The binder covered a largely acidic surface of a DUF7344 domain-containing protein from Halobacteriales, formed by the end of a helix, neighbouring loops and short strands. It was a 122-residue nanobody, numbered here sequentially along its chain.

Target sequence: MERPPASATMDLSLEDALDCLSNKRRRHTIDIVDASDEPLSLSAVAERVAARQYDVDRDAVTGKQRKAVYTGLYQAHMGKLTAVDAVAFDERAKVLEPAENTAGLAHTLRWLRTQFSGGQRERPRP

Starting nanobody sequence: QVQLVESGGGSVQAGGSLRLSCAASGSDKKTLKMGWYRQAPGKQRELVAAISSYGYAKYADFVKGRFTISRDNAKNTVYLQMNSLKPEDTAVYYCKAYIYYYSSGSSFDEYWGQGTQVTVSS

Structure prediction before any mutation:
Amino acid sequence: MERPPASATMDLSLEDALDCLSNKRRRHTIDIVDASDEPLSLSAVAERVAARQYDVDRDAVTGKQRKAVYTGLYQAHMGKLTAVDAVAFDERAKVLEPAENTAGLAHTLRWLRTQFSGGQRERPRP
Amino acid sequence: QVQLVESGGGSVQAGGSLRLSCAASGSDKKTLKMGWYRQAPGKQRELVAAISSYGYAKYADFVKGRFTISRDNAKNTVYLQMNSLKPEDTAVYYCKAYIYYYSSGSSFDEYWGQGTQVTVSS
Repeated sequence: MERPPASATMDLSLEDALDCLSNKRRRHTIDIVDASDEPLSLSAVAERVAARQYDVDRDAVTGKQRKAVYTGLYQAHMGKLTAVDAVAFDERAKVLEPAENTAGLAHTLRWLRTQFSGGQRERPRP
Repeated sequence: QVQLVESGGGSVQAGGSLRLSCAASGSDKKTLKMGWYRQAPGKQRELVAAISSYGYAKYADFVKGRFTISRDNAKNTVYLQMNSLKPEDTAVYYCKAYIYYYSSGSSFDEYWGQGTQVTVSS
């Protein structure tokens, strides 16, 4: 499935975008949600973020790692992500979906990573 | 249980327009991502457009701005406005929805409609 290019200007200040993108777990969350063809539970996102943060296969993510990422996403990051429409989060179902700025932020991230030598290690694939 | 009820299909001349609708019946649920897929004879079913519960839309490349997906969350209904139709758009169009039932305590599941025929003649 192909997505349209992220060509529209986001209704989001540069300061708010940079604040949102300043944290690795938030960046990974945006990439994961943007790439997914279906809604994602917070547990599924936490596992995938943990795999990327600890540079292991999803099967190798420990319960402790997953729980730490889950708790951090829920308590520290979901508010920031939803406030700038980087993702949509249903509190009752604990489900994430793309929101207005998901694609634009993901596109911005992919471009930004090409401008820095360290950015390549965050990329899940080219 | 849940039924996805499609309408709006039919026959039109090339360059014409159709508006497809799909309503998700049932209560005590949240309708998540909804979308439209199509299948032409001898081909695999392919995505046309999808829209999240929060209004984020994605389109297949072949749409090229000709179709617009939208939804009315109060009615659990998704729409596909199809303009500038081409003979290549001839297919059965299927509605798909991901639905979470609050009473189930389980994860969401996917549901499909029965399909509606769209035929575009030269």

All structures and changes in binding were computed, and none was checked by measurement. Each variant was built on the baseline, the best design up to that point.

After S53K and Y102D, the binder was predicted to bind more loosely, and it could not be placed reliably on the target. In the binder's CDR2, Ser53 had hydrogen-bonded to target Glu97 through both backbone and side chain, while Tyr102 in CDR3 had rested against target Arg92. Both substitutions offered a complementary charge, yet the pair was not kept.

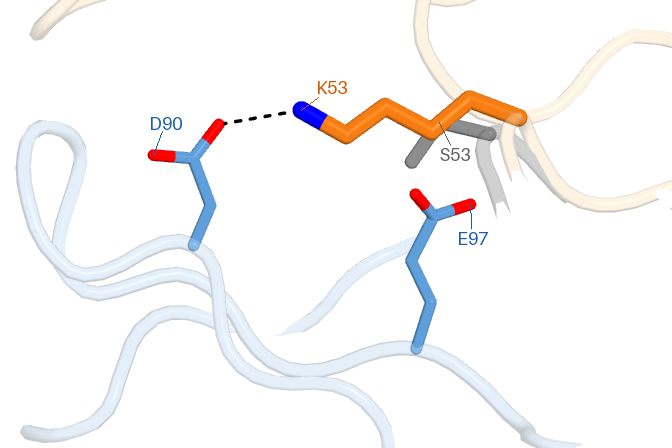
S53K with target Asp90 and Glu97; in the close-ups, old side chains are gray, new ones orange and target residues blue. The close-ups each come from a single predicted structure, whose polar contacts are dashed; some don't hold up in repeat predictions, and the text doesn't count them.

The binder bearing S52R and F108Y was predicted to engage the target far less tightly than the baseline, with no dependable binding geometry. Binder Ser52 had contacted target Glu97 and hydrogen-bonded to the Pro98 backbone, and Phe108 in CDR3 had lain against target Pro39 and Val95. Either site could have accounted for the loss.

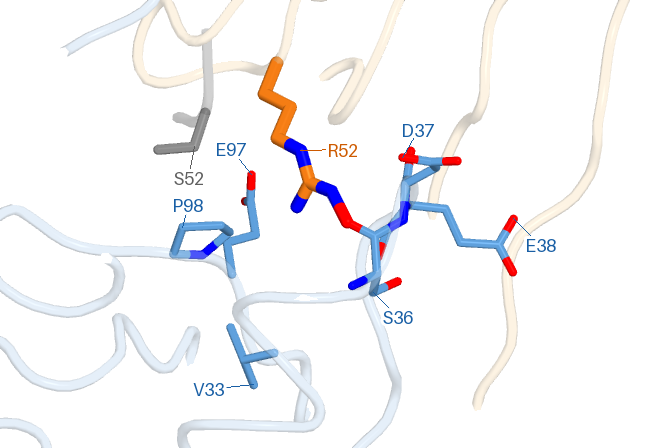
S52R with target Val33, Ser36, Asp37, Glu38, Glu97 and Pro98.

Y59R, when placed in the baseline, left predicted binding about where it was. Tyr59 in CDR2 had only grazed target Arg3, and the arginine grazed Glu2 instead. Binder Tyr56 gained contact with target Met1, while Ser52 and Lys58 lost hydrogen bonds to the target backbone. The baseline was retained.

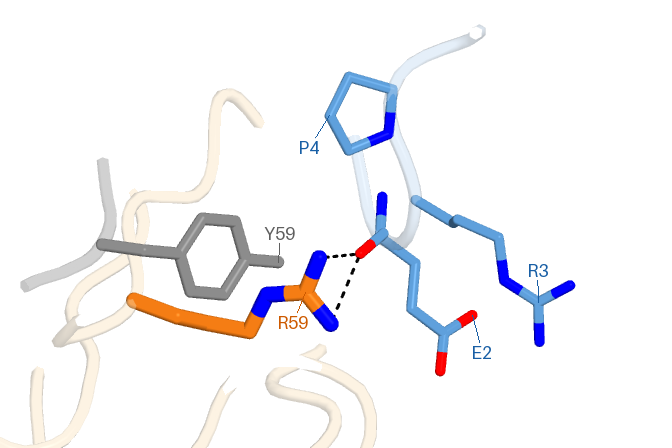
Y59R with target Glu2, Arg3 and Pro4.

In terms of predicted binding, S52R alone made the binder far inferior to the baseline, again leaving its placement uncertain. This substitution was therefore sufficient for a large loss without F108Y. Serine had fitted closely against target Glu97 and Pro98, where a long arginine probably lacked room despite its attractive charge.

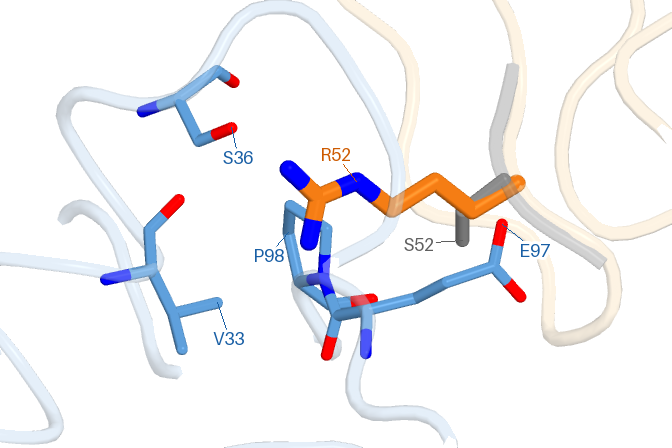
S52R, overlaid on the earlier pose, with target Val33, Ser36, Glu97 and Pro98.

After Y100P, the binder was expected to bind more tightly. Tyr100 in CDR3 had leaned on target Ala93, whereas proline only brushed Asp90 and Ala93. Binder Tyr102 picked up contact with Ala93, and Lys33 lost its packing against target Asp37. Because proline restricts the backbone, the gain may have come from loop shape rather than direct contact. This variant became the baseline.

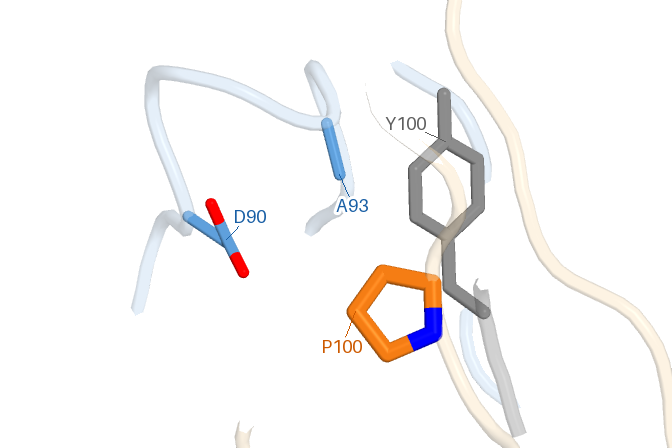
Y100P with target Asp90 and Ala93.

The binder bearing Y102D and S106I was expected to engage the target much less tightly than the baseline, and no reliable complex emerged. Within CDR3, Tyr102 had covered target Arg92 and Ala93, and Ser106 had sat against Lys94. The pair removed a ring from one site and added branched bulk at the other, so the cause remained unresolved.

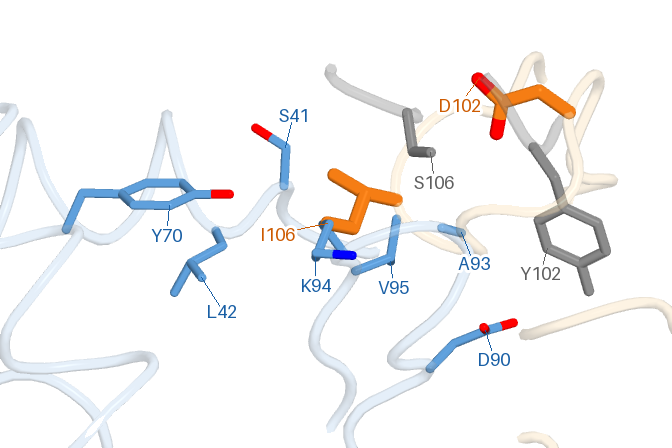
S106I and Y102D, overlaid on the earlier pose, with target Ser41, Leu42, Tyr70, Asp90, Ala93, Lys94 and Val95.

F108R, when placed in the baseline, shifted predicted binding very unfavorably and left the orientation undetermined. The binder's phenylalanine had bridged target Pro39 and Val95. A flexible, charged arginine was probably a poor partner for this nonpolar patch, even with acidic residues nearby.

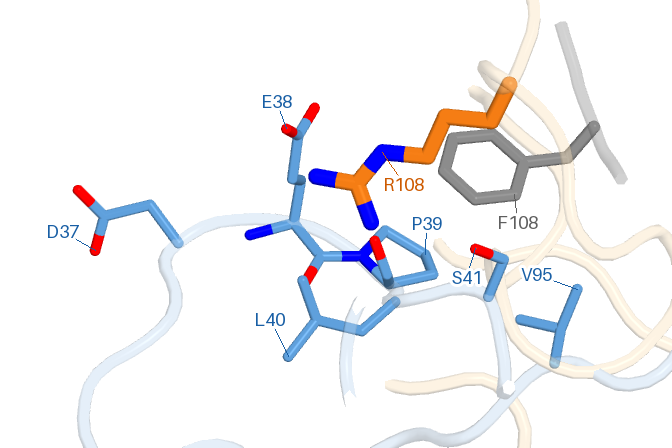
F108R, overlaid on the earlier pose, with target Asp37, Glu38, Pro39, Leu40, Ser41 and Val95.

In terms of computed binding, Y56D with Y102F made the binder far inferior to the baseline, and its position could not be established. Tyr56 in CDR2 had rested on target Pro98, and Tyr102 on Arg92 and Ala93. An aspartate near target Glu100 may have been repelled, but its effect could not be separated from removal of the Tyr102 hydroxyl.

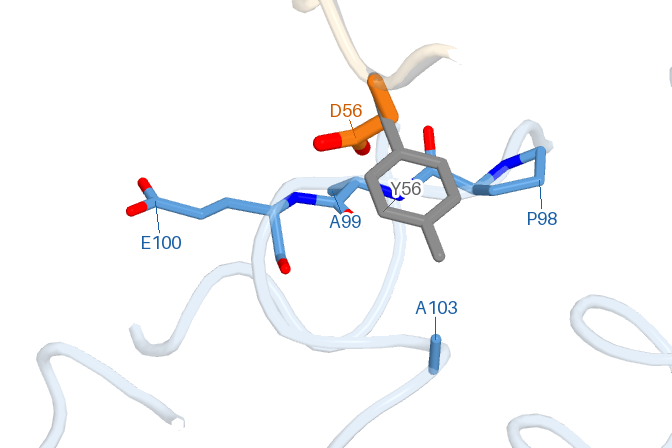
Y56D, overlaid on the earlier pose, with target Pro98, Ala99, Glu100 and Ala103.

After S106F, the binder was predicted to bind far more loosely, with no trustworthy arrangement on the target. Binder Ser106 had contacted target Lys94. A large hydrophobic ring may have crowded this site or disturbed CDR3, which would also fit the earlier variant containing S106I.

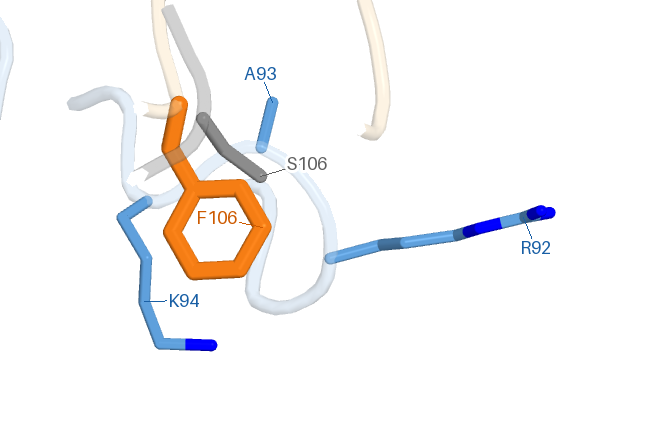
S106F with target Arg92, Ala93 and Lys94.

The binder bearing K33Y was predicted to engage the target far more tightly than the baseline. Lys33 in CDR1 had touched target Pro39 and hydrogen-bonded to the Asp37 backbone. Tyrosine instead spanned Asp37, Glu38, Pro39, Glu97 and Pro98, bonded to the Ser36 backbone and kept the main-chain bond to Glu97. Binder Leu47 gained contact with target Asp37, and Tyr56 and Tyr98 formed hydrogen bonds to Asp34 and Glu38, respectively, although Leu32 lost contact with Val95. The ring apparently filled the space between two target segments better than lysine had. This variant became the baseline.

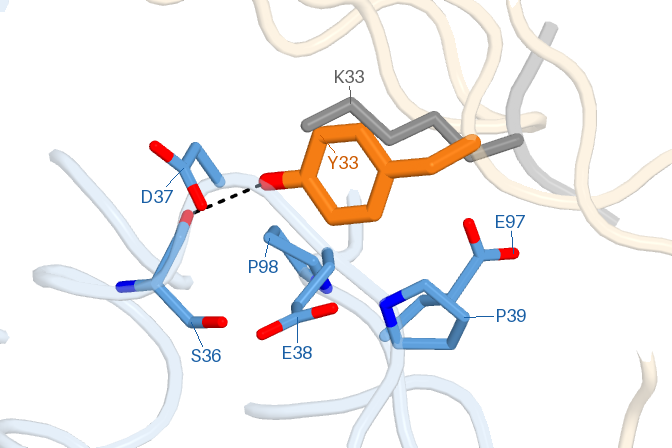
K33Y with target Ser36, Asp37, Glu38, Pro39, Glu97 and Pro98.

Y102N and F108H, when placed in the baseline, shifted predicted binding strongly for the worse. Asparagine only skimmed target Arg92 and Ala93, and histidine skimmed Glu38 and Pro39 without reaching Val95. The binder moved, gaining CDR2 contacts while Leu32 lost target Pro39 and Glu97 and Tyr33 lost its bond to Ser36. The smaller, more polar pair seemed unable to anchor CDR3.

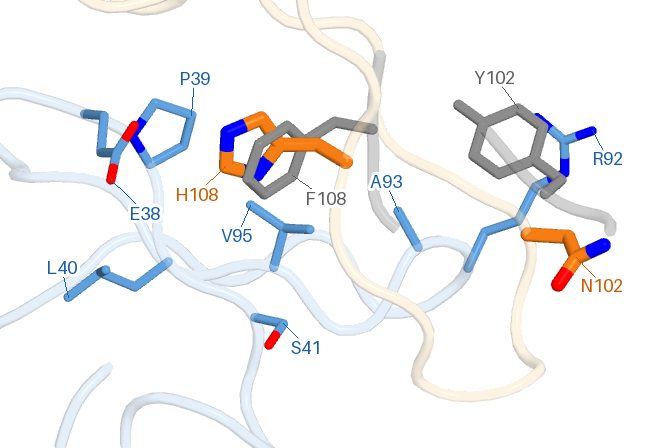
F108H and Y102N with target Glu38, Pro39, Leu40, Ser41, Arg92, Ala93 and Val95.

In terms of modelled binding, Y101W left the binder on par with the baseline, which was retained. Both rings at this CDR3 position made only glancing contact with target Ala93, so the larger one had little to act on.

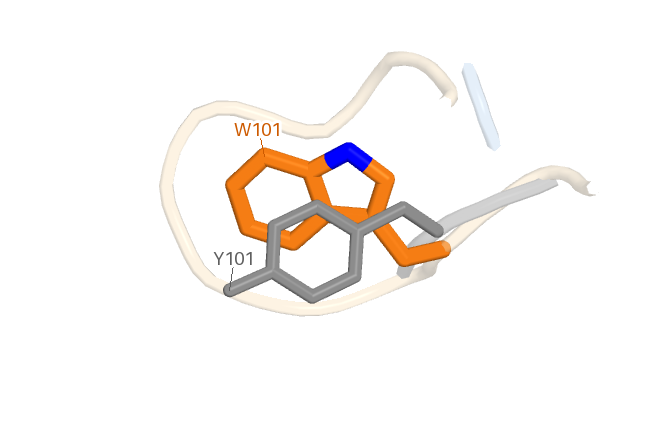
Y101W, with no target residue close enough to be drawn.

After Y59W, the binder was expected to bind as before. Tyr59 had no consistent target contact in this baseline, whereas tryptophan lay against target Pro4 and formed a main-chain hydrogen bond with Glu2. Binder Leu47 and Lys58 also reached the target's N-terminus. These additions brought no evident gain, perhaps because that segment was flexible, and the substitution was not kept.

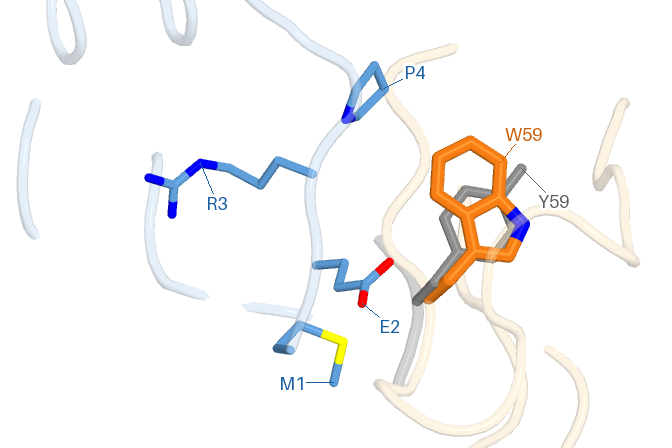
Y59W with target Met1, Glu2, Arg3 and Pro4.

The binder bearing Y102H was expected to engage the target about as tightly as the baseline. Histidine preserved the contacts with target Arg92 and Ala93 and added a hydrogen bond to Arg92. Another polar ring thus appeared adequate here, but the baseline kept its tyrosine.

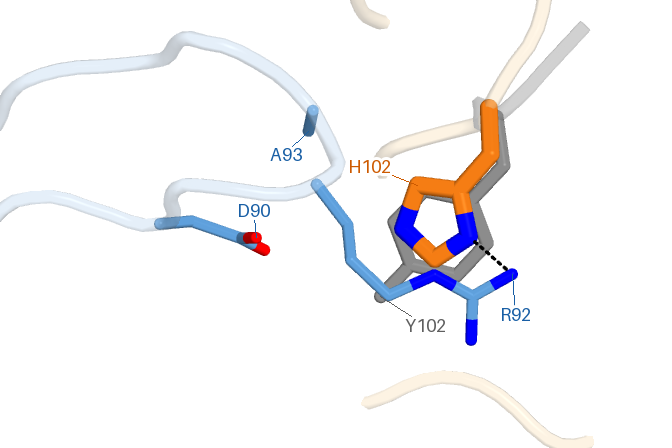
Y102H with target Asp90, Arg92 and Ala93.

Y102F and F108V, when placed in the baseline, caused a large unfavorable shift in predicted binding. Phe102 made no lasting target contact, and Val108 kept Val95 but lost Pro39. Binder Leu32 again lost target Pro39 and Glu97, and Tyr33 its bond to Ser36. New salt bridges, from binder Lys29 to target Asp90 and from Lys58 to Asp37, did not compensate. Valine may have been too short, although Y102F could also have contributed.

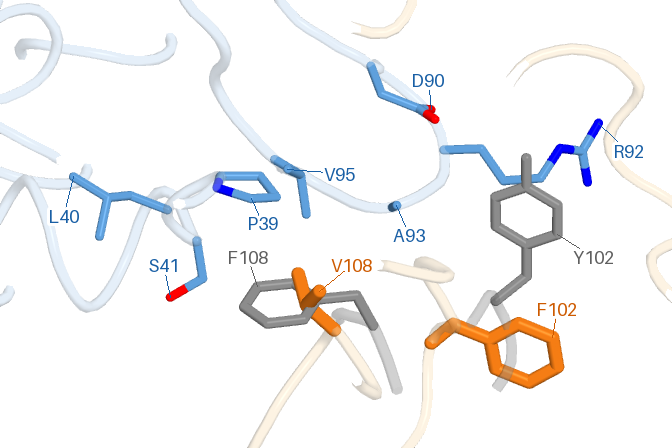
F108V and Y102F with target Pro39, Leu40, Ser41, Asp90, Arg92, Ala93 and Val95.

In terms of predicted binding, Y33F with Y56P made the binder superior to the baseline. Phe33 gave up the hydrogen bond to target Ser36 but kept the ring contacts and the main-chain bond to Glu97, suggesting that the ring mattered more than the hydroxyl. Pro56 lay against target Pro98 and Ala99, forgoing the tyrosine's contacts with Asp34 and Ala103. Binder Ser52 regained its bond to the Pro98 backbone, and Tyr54 exchanged contact with Ala99 for Glu97. Neither substitution could be credited alone, and both entered the baseline.

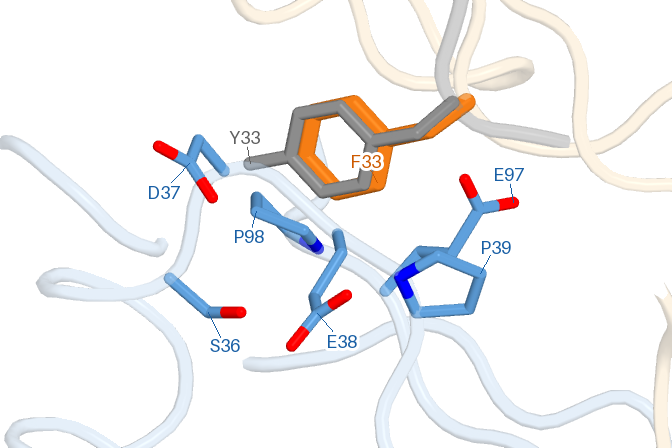
Y33F with target Ser36, Asp37, Glu38, Pro39, Glu97 and Pro98.

After Y54K, the binder was predicted to bind about as tightly as before. Tyr54 in CDR2 had contacted target Ala88 and Glu97, whereas lysine contacted Ala88 and Ala99 without forming a salt bridge. The substitution was not carried forward.

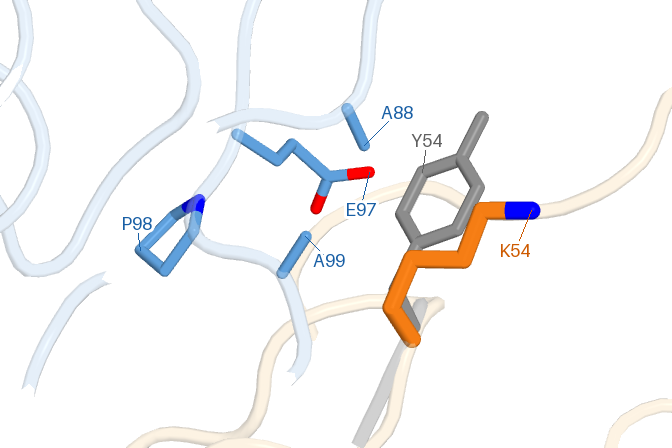
Y54K with target Ala88, Glu97, Pro98 and Ala99.

The best design carried K33F, Y56P and Y100P relative to the start. It was predicted to bind far more tightly than the starting nanobody, through a confidently modelled interface.

Final nanobody sequence: QVQLVESGGGSVQAGGSLRLSCAASGSDKKTLFMGWYRQAPGKQRELVAAISSYGPAKYADFVKGRFTISRDNAKNTVYLQMNSLKPEDTAVYYCKAYIPYYSSGSSFDEYWGQGTQVTVSS

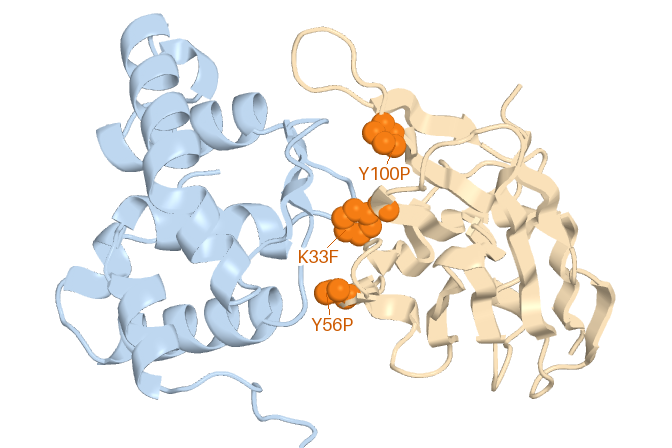
The final complex, with the target pale blue, the binder pale orange and side chains that differ from the start shown as orange spheres.

Overall, the predictions favored close packing over added charge on this acidic surface. They favored an aromatic ring at binder position 33, between target Asp37–Pro39 and Glu97–Pro98, phenylalanine at 108 over Pro39 and Val95, and tyrosine or histidine at 102 against Arg92 and Ala93. Small serines suited positions 52 and 106, and the retained Ser53 supplied hydrogen bonds to target Glu97. Proline was favored at 100 and, together with Phe33, at 56, while positions 54, 59 and 101 tolerated the substitutions tried without benefit. The predictions argued most clearly against arginine at 52 or 108 and a bulky hydrophobic side chain at 106.